# Substitutions in a nanobody designed against riboflavin kinase

The target was riboflavin kinase from a marine sediment metagenome.

Target sequence: MKRVLNLAGHPFSLNGRVTSGAGQGLELGFPTANLDIAPEQALPADGVYATWAYIDGKAFKSMTNVGKRPTFGGSQRTVEVYVLDYHSDLYGCELRIDIMARLRSEGRFDTVDKLKKQITEDIEQGRAILNSRGRN

Starting nanobody, numbered sequentially rather than by an antibody scheme: QVQLVESGGGLVQAEGSLRLSCLVSGDYSVTSEWGWYRQAPGKQREFVARIGIFSPPKYADSVRGRFTISKDNSKKTLYLQMGSLQPEDTAVYYCRLDDDGDYWGQGTQVTVSS

Predicted starting complex, target first:
């Protein structure tokens, strides 16, 4: 996996406040937080990313999905974060997300079981990348 | 191809309850977002509620606390439980599925008498 860098050669970072806390993805066992990202922040391409989430100055491994949700007059980009091994409610927290690697494009899934399997594989791949130091 | 069929509409007295159903068939992703919209005579179609596998239920302010959206993945059915109905809830209610396209049902009429 190659590192994801911004135009200045630094890791690509997003900042946002959690607008939906624990309970998203809960029926799957992967609760996610939706981030409210200011419209002027550049987003990377749609996809699933291995990321570091910074909460109160501490770094946690995370998985971040950048996607789209159609609206009545267009589409809205979405950023959803699953913080690994984190068990507290994130609602209202300010997060910084450092994007380290893109794992895949978003997929279509005809069953919940197939979706769960893919997310489990993403987490395993993301942990391996985030444990690594340096070039992939 | 995705098809949506609403049912459960009808005439109900104020303060009554009604449950709408929307059966979804065809090729869609489980990550799709499901929603209810409504259109009163002479008004624009408006958002009522939405739900998705990664999105908790969200409601328009006008129905919060009175309406409950839910889904049953095994039955491929979206529900809207409507309680404490008022005459201003009178409208045609539409089911929407947001997938790789924007799909709408034909609508079901809800009429609330005083």
């Amino acid at each position: 996996m190659k590192r994801v860098l911004n135009l200045a050669g630094h890791p690509f970072s997003l900042n946002g406040r959690v607008t939906s806390g624990a309970g998203q993805g809960l029926e799957l066992g992967f609760p996610t937080a939706n981030l409210d990202i200011a419209p002027e922040q550049a987003l990377p391409a749609d996809g699933v990313y291995a990321t570091w989430a910074y909460i109160d100055g501490k770094a946690f491994k995370s998985m971040t999905n950048v996607g789209k949700r159609p609206t009545f007059g267009g589409s809205q980009r979405t950023v959803e974060v699953y913080v690994l091994d984190y068990h507290s409610d994130l609602y209202g927290c300010e997060l910084r997300i450092d994007i380290m690697a893109r794992l895949r494009s978003e997929g279509r899934f005809d069953t919940v079981d197939k979706l769960k399997k893919q997310i489990t594989e993403d987490i395993e791949q993301g942990r391996a990348i985030l444990n690594s130091r340096g070039r992939n | 191809q995705v098809q949506l069929v609403e049912s459960g509409g009808g005439l109900v007295q104020a303060e009554g309850s009604l449950r709408l159903s929307c059966l979804v068939s065809g090729d869609y992703s489980v990550t799709s977002e499901w929603g209810w919209y409504r259109q009163a005579p002479g008004k624009q179609r408006e958002f009522v509620a939405r739900i998705g596998i990664f999105s908790p239920p969200k409601y328009a302010d006008s129905v919060r606390g009175r309406f409950t959206i839910s889904k049953d993945n095994s039955k491929k059915t979206l529900y809207l439980q409507m309680g404490s109905l008022q005459p201003e809830d009178t409208a045609v209610y539409y089911c929407r599925l947001d997938d790789d396209g924007d799909y709408w049902g034909q609508g079901t009429q809800v009429t609330v008498s005083s």

All structures and outcomes here were computed, and none was confirmed by experiment.

## 1. P56L/R96Y

Binder P56, in CDR2, rested against target Q24, while R96, in CDR3, grazed target P70 and T71. With P56L/R96Y in place, the binder was predicted to underperform the starting design, which remained the running best.

L56 only brushed target G21 and Q24, Y96 found no steady partner, and binder S55 lost its hydrogen bond to target R69. Neither hydrophobic replacement seemed to find useful packing, though their effects could not be separated.

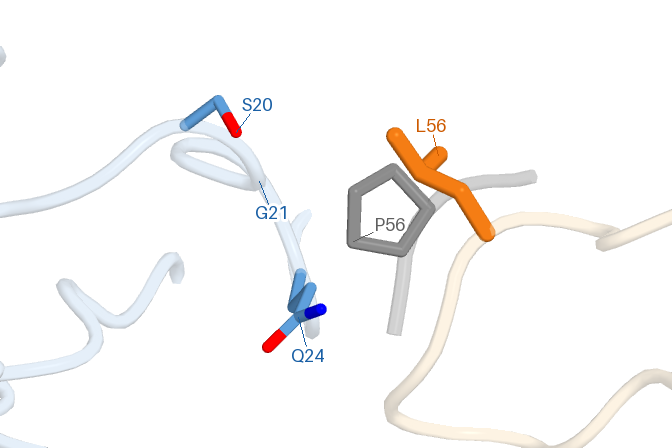
P56L near target S20, G21 and Q24, with the old side chain gray, the new one orange and target residues blue. Here and below, any dashes link polar atoms that lie close in one sampled model; some don't hold up in repeat predictions, and the text doesn't count them.

## 2. D99Y

D99, in CDR3, formed a salt bridge with target R108. For predicted binding, D99Y was harmful, and it was dropped.

Y99 lay against R108 and hydrogen-bonded to it, but a neutral ring probably could not replace the attraction between opposite charges.

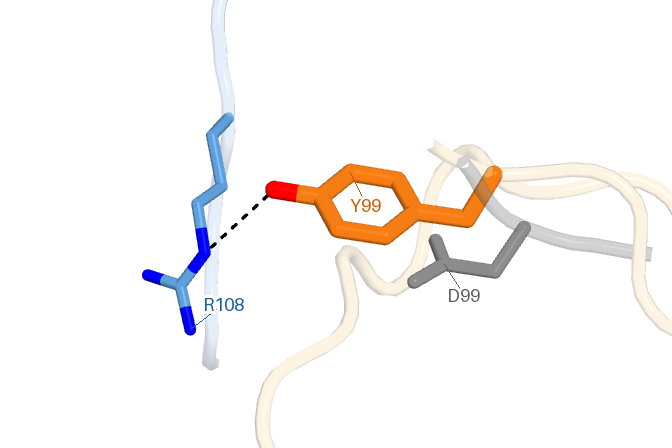
D99Y beside target R108.

## 3. G52R/S55A

In CDR2, G52 had no steady contact, and S55 hydrogen-bonded to target R69. In the G52R/S55A variant, modelled recognition of the target was better, making this the running best.

R52 formed a salt bridge with target E80, despite lying near the target's positive R69. A55 made only light contacts, while binder I53 and F54 gained backbone hydrogen bonds to target Q24 and N34, respectively. The charge pair and backbone bonds plausibly both helped.

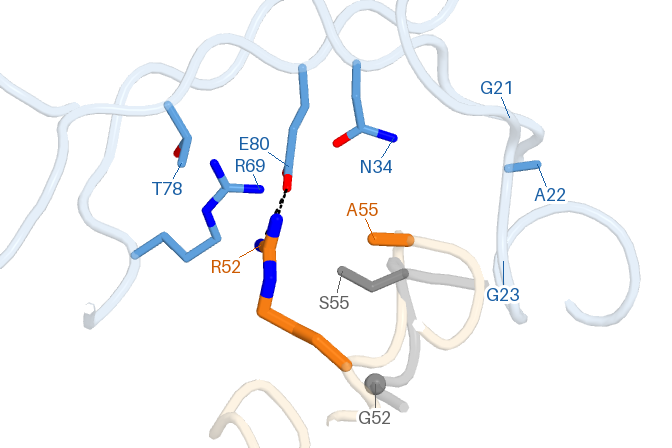
G52R/S55A with target G21 to G23, N34, R69, T78 and E80.

## 4. S29D/P56M

S29, in CDR1, touched target R108 and hydrogen-bonded to the backbone of target F109. Binder P56 now sat against target S20 and G21. Per the model, S29D/P56M probably did not alter affinity, and it was not kept.

D29 reproduced the serine's contacts without forming a salt bridge. M56 still touched G21 and added a backbone hydrogen bond to S20, with no evident net benefit.

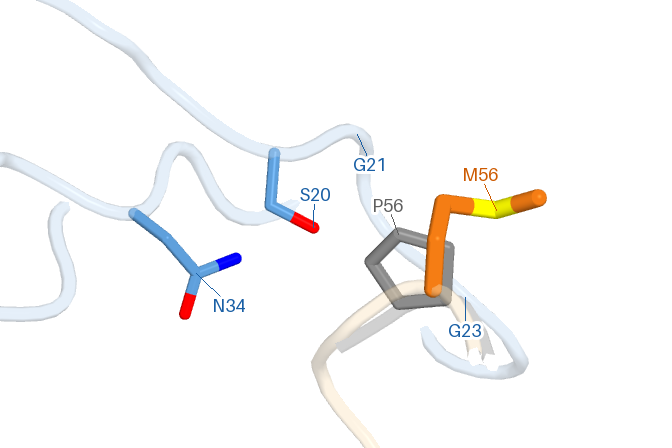
P56M with target S20, G21, G23 and N34.

## 5. P56D

This variant replaced only the proline lying against target S20 and G21. Under P56D, predicted affinity went up, and the substitution joined the running best.

The D56 backbone hydrogen-bonded to S20 and G21, and its side chain to the backbone of target G21 and G23. Methionine had also made the S20 bond, so the gain probably came from the bonds to the glycines. Glycine-rich loops often expose backbone NH groups that suit a short carboxylate.

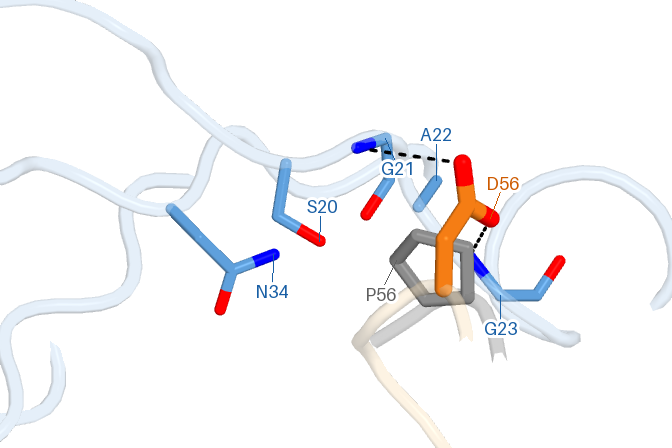
P56D with target S20 to G23 and N34.

## 6. R52G/D56P

This pair restored two starting residues. Binder R52 had been bonding to target N34 and E80, and D56 to the target's glycine-rich loop. Computed binding strength for R52G/D56P seemed far lower than for the running best, so R52 and D56 stayed.

G52 only grazed target Q24, and P56 leaned on target G23. Losing the salt bridge and the hydrogen-bond network together likely explained the drop, which the remaining A55 did not prevent.

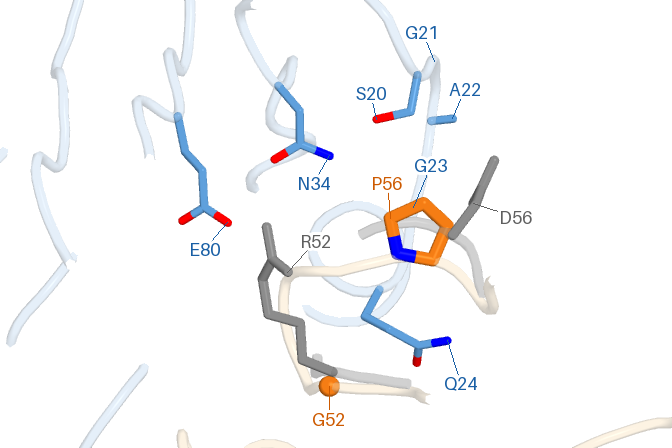
R52G/D56P with target S20 to Q24, N34 and E80.

## 7. R50I

R50, in CDR2, had no steady target contact in the running best. With R50I in place, the modelled binder appeared to match the running best, and the substitution was set aside.

I50 brushed target R69, and framework Y37 gained contact with target F72. The arginine apparently contributed little.

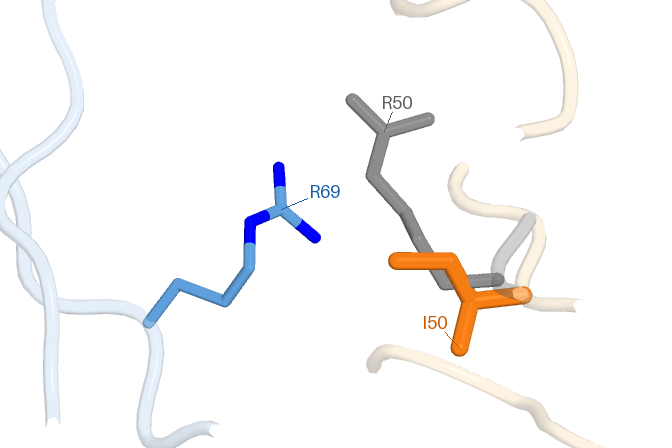
R50I beside target R69.

## 8. D27E

D27, in CDR1, made only glancing contact with target R108. For predicted binding, D27E was inconsequential, and it was not retained.

E27 touched R108 just as lightly, suggesting that extra reach offered nothing at this edge of the interface.

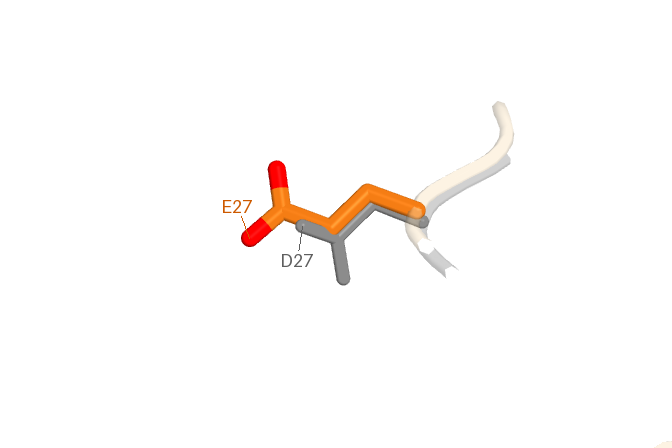
D27E, with no target residue near enough to be drawn.

## 9. R96I/D98G

R96 and D98, in CDR3, both rested on target P70. In the R96I/D98G variant, predicted recognition was intact, and the running best stood.

I96 lay against target F72, G98 scarcely reached P70, and binder D102 gained a hydrogen bond to the backbone of target T71. New contacts may have offset those lost.

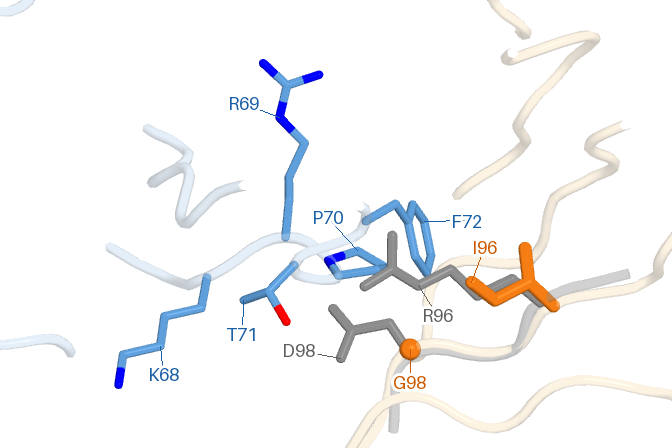
R96I/D98G with target K68 to F72.

## 10. D98A/D100E

Binder D98 touched target P70, and its CDR3 neighbour D100 touched target R108. Per the model, D98A/D100E probably left affinity unchanged, and the pair was not carried forward.

A98 kept the P70 contact, which apparently needed no charge. E100 only skimmed R108, suggesting that close contact from this position was dispensable.

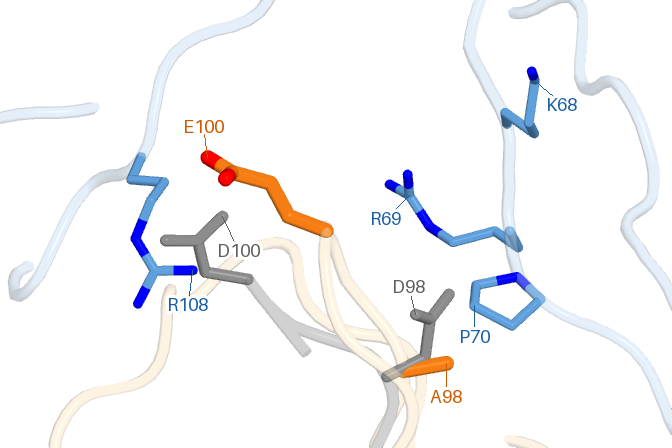
D98A/D100E with target K68, R69, P70 and R108.

## 11. F54Y

F54, in CDR2, nestled among target G25, T32, L115 and I119. Under F54Y, predicted affinity went down, so phenylalanine stayed.

Y54 kept most of those contacts and its backbone bond to target N34, but lost G25. Binder D56 also lost a backbone bond to target G21. The added hydroxyl probably fitted poorly in this largely nonpolar pocket.

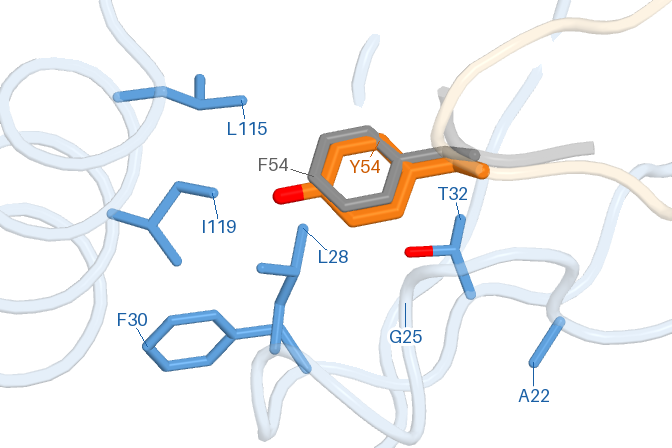
F54Y among target G25, L28, F30, T32, L115 and I119.

## 12. F54L/R96K

Binder F54 filled that same pocket, while R96 rested on target P70. Modelled binding strength for F54L/R96K seemed lower than for the running best, and the pair was discarded.

L54 touched target L28 and made a backbone bond to target T32, but no longer lay against target L115 or I119. K96 had no steady contact, and binder I53 lost its hold on target Q24. Leucine may have underfilled the pocket, although lysine could also have contributed.

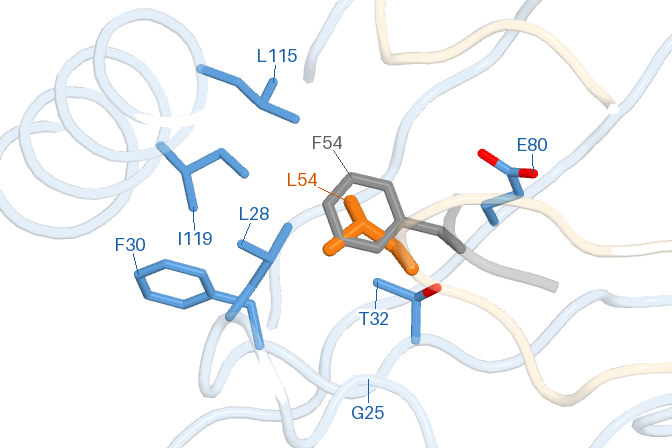
F54L among target G25, L28, F30, T32, L115 and I119.

## 13. V30F/D100Q

V30, in CDR1, fitted against target F109, T111, V112 and L115 and shared a backbone hydrogen bond with F109. Binder D100 touched target R108. With V30F/D100Q in place, the binder was predicted to fall far short of the running best, which was retained.

The binder could not be placed confidently on the target, so no new contacts could be read. Crowding by the larger ring at position 30 was a plausible cause, but it was not tested alone.

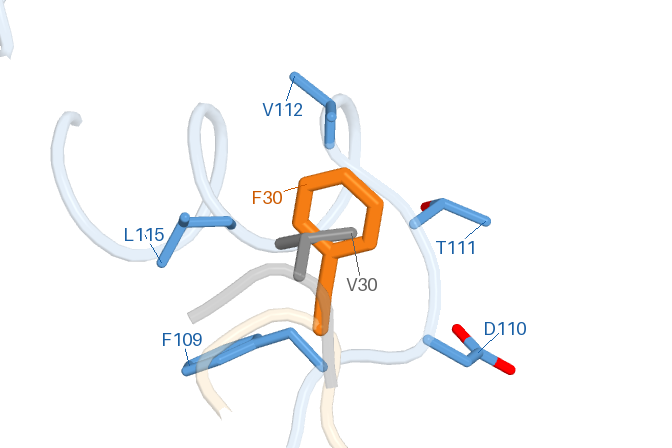
V30F with target F109 to V112 and L115.

## 14. D56Y/D99S

Binder D56 hydrogen-bonded to the target's glycine-rich loop, and D99 paired with target R108. For predicted binding, D56Y/D99S was very harmful, and both aspartates stayed.

Y56 lay along target G21, A22 and G23 without those hydrogen bonds, S99 hardly reached R108, and binder I53 lost its contacts with target Q24. Removing two polar anchors at once probably explained the large loss.

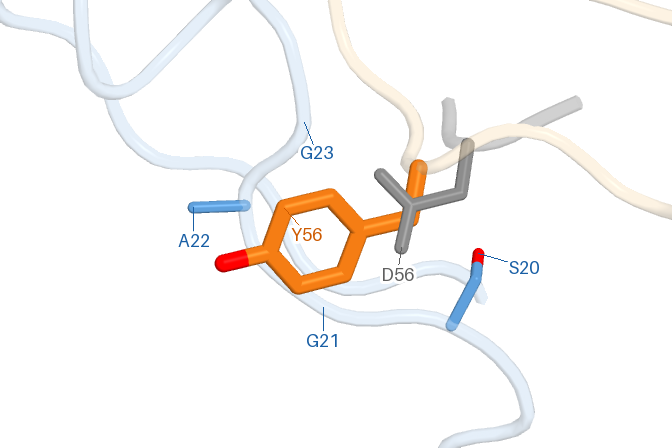
D56Y with target S20 to G23.

## 15. A55S/D100Y

Binder A55 lightly touched target S20 to G23 and N34, while D100 lay against target R108. In the A55S/D100Y variant, computed recognition was essentially unchanged, and neither substitution was adopted.

S55 hydrogen-bonded to S20, and Y100 kept the R108 contact. The extra bond brought no evident gain, perhaps because it merely replaced one with water.

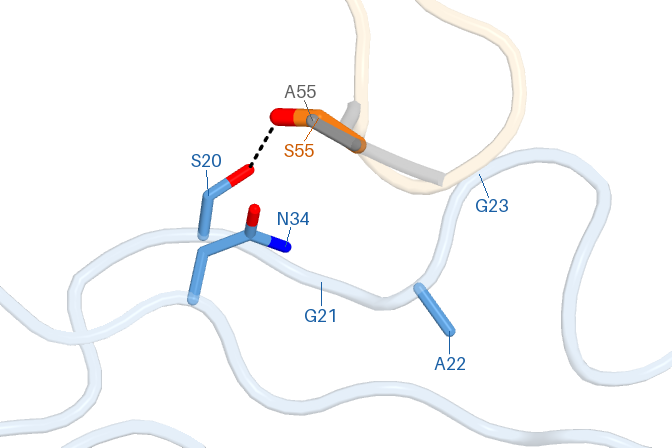
A55S with target S20 to G23 and N34.

## 16. E33P/R50S

E33, in CDR1, touched target R69, while binder R50 had no steady partner. Per the model, E33P/R50S probably boosted affinity, and this variant became the running best.

P33 and S50 both met target F72, as did binder F47 and R96, although binder R45 lost that contact. Binder R52 also no longer lay near the like charge of R69. Smaller side chains may have made room for the F72 ring. The neutral R50I result suggested that removing arginine was not sufficient, but neither substitution here was tested alone.

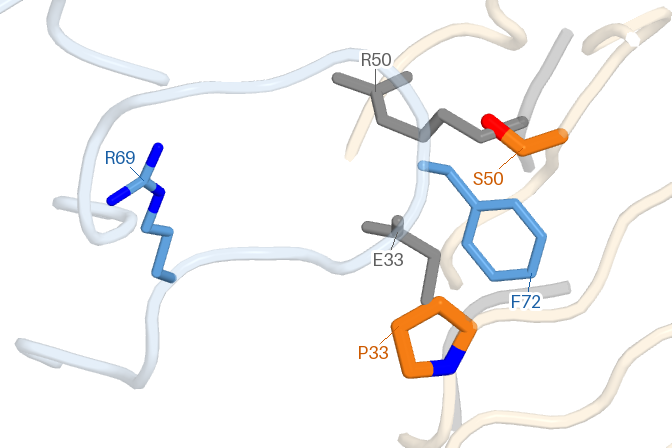
E33P/R50S with target R69 and F72.

## 17. S29T

Binder S29 still touched target R108 and hydrogen-bonded to the backbone of target F109. Under S29T, predicted affinity held steady, and serine was kept.

T29 made the same contacts, probably because it preserved the hydroxyl.

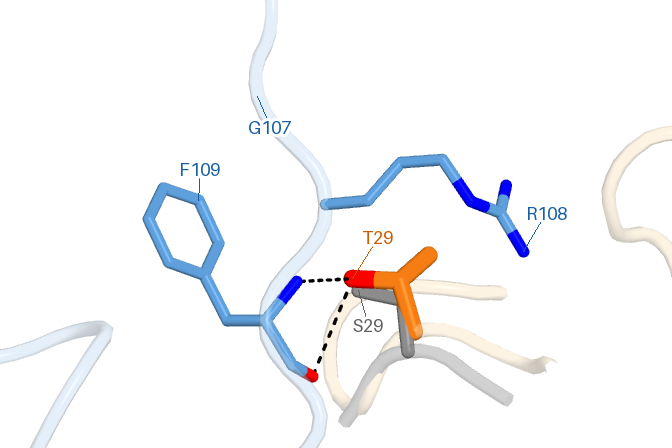
S29T with target G107, R108 and F109.

## The final design and what the predictions favored

The best design overall carried E33P/R50S/G52R/S55A/P56D. It was predicted to bind far better than the starting nanobody, with a confidently modelled interface.

Final sequence: QVQLVESGGGLVQAEGSLRLSCLVSGDYSVTSPWGWYRQAPGKQREFVASIRIFADPKYADSVRGRFTISKDNSKKTLYLQMGSLQPEDTAVYYCRLDDDGDYWGQGTQVTVSS

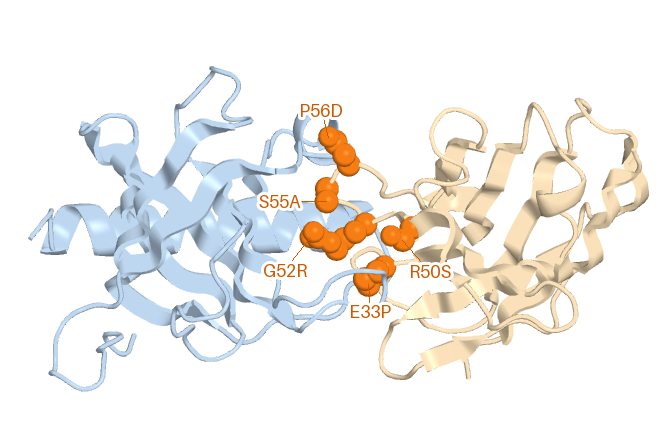
The whole final complex, with the target pale blue, the binder pale orange and side chains that differ from the start as orange spheres.

In CDR2, the predictions favored arginine at 52 to reach target E80 and N34, phenylalanine at 54 for the pocket lined by target L115 and I119, and aspartate at 56 for the backbone of the target's glycine-rich loop. In CDR3, they favored aspartate at 99 opposite target R108. Single substitutions supported the choices at 54, 56 and 99, whereas the case for 52 rested on pairs.

Paired substitutions also pointed to a compact valine at binder position 30, beside target F109, and to small residues at 33 and 50, which joined framework Y37 and F47 around target F72. Binder positions 27, 29, 55, 98 and 100 each tolerated some change.

The predictions argued against tyrosine at 54 or 99 and, less directly, against leucine at 54, a bulky ring at 30, and giving up the polar contacts at 52 and 56.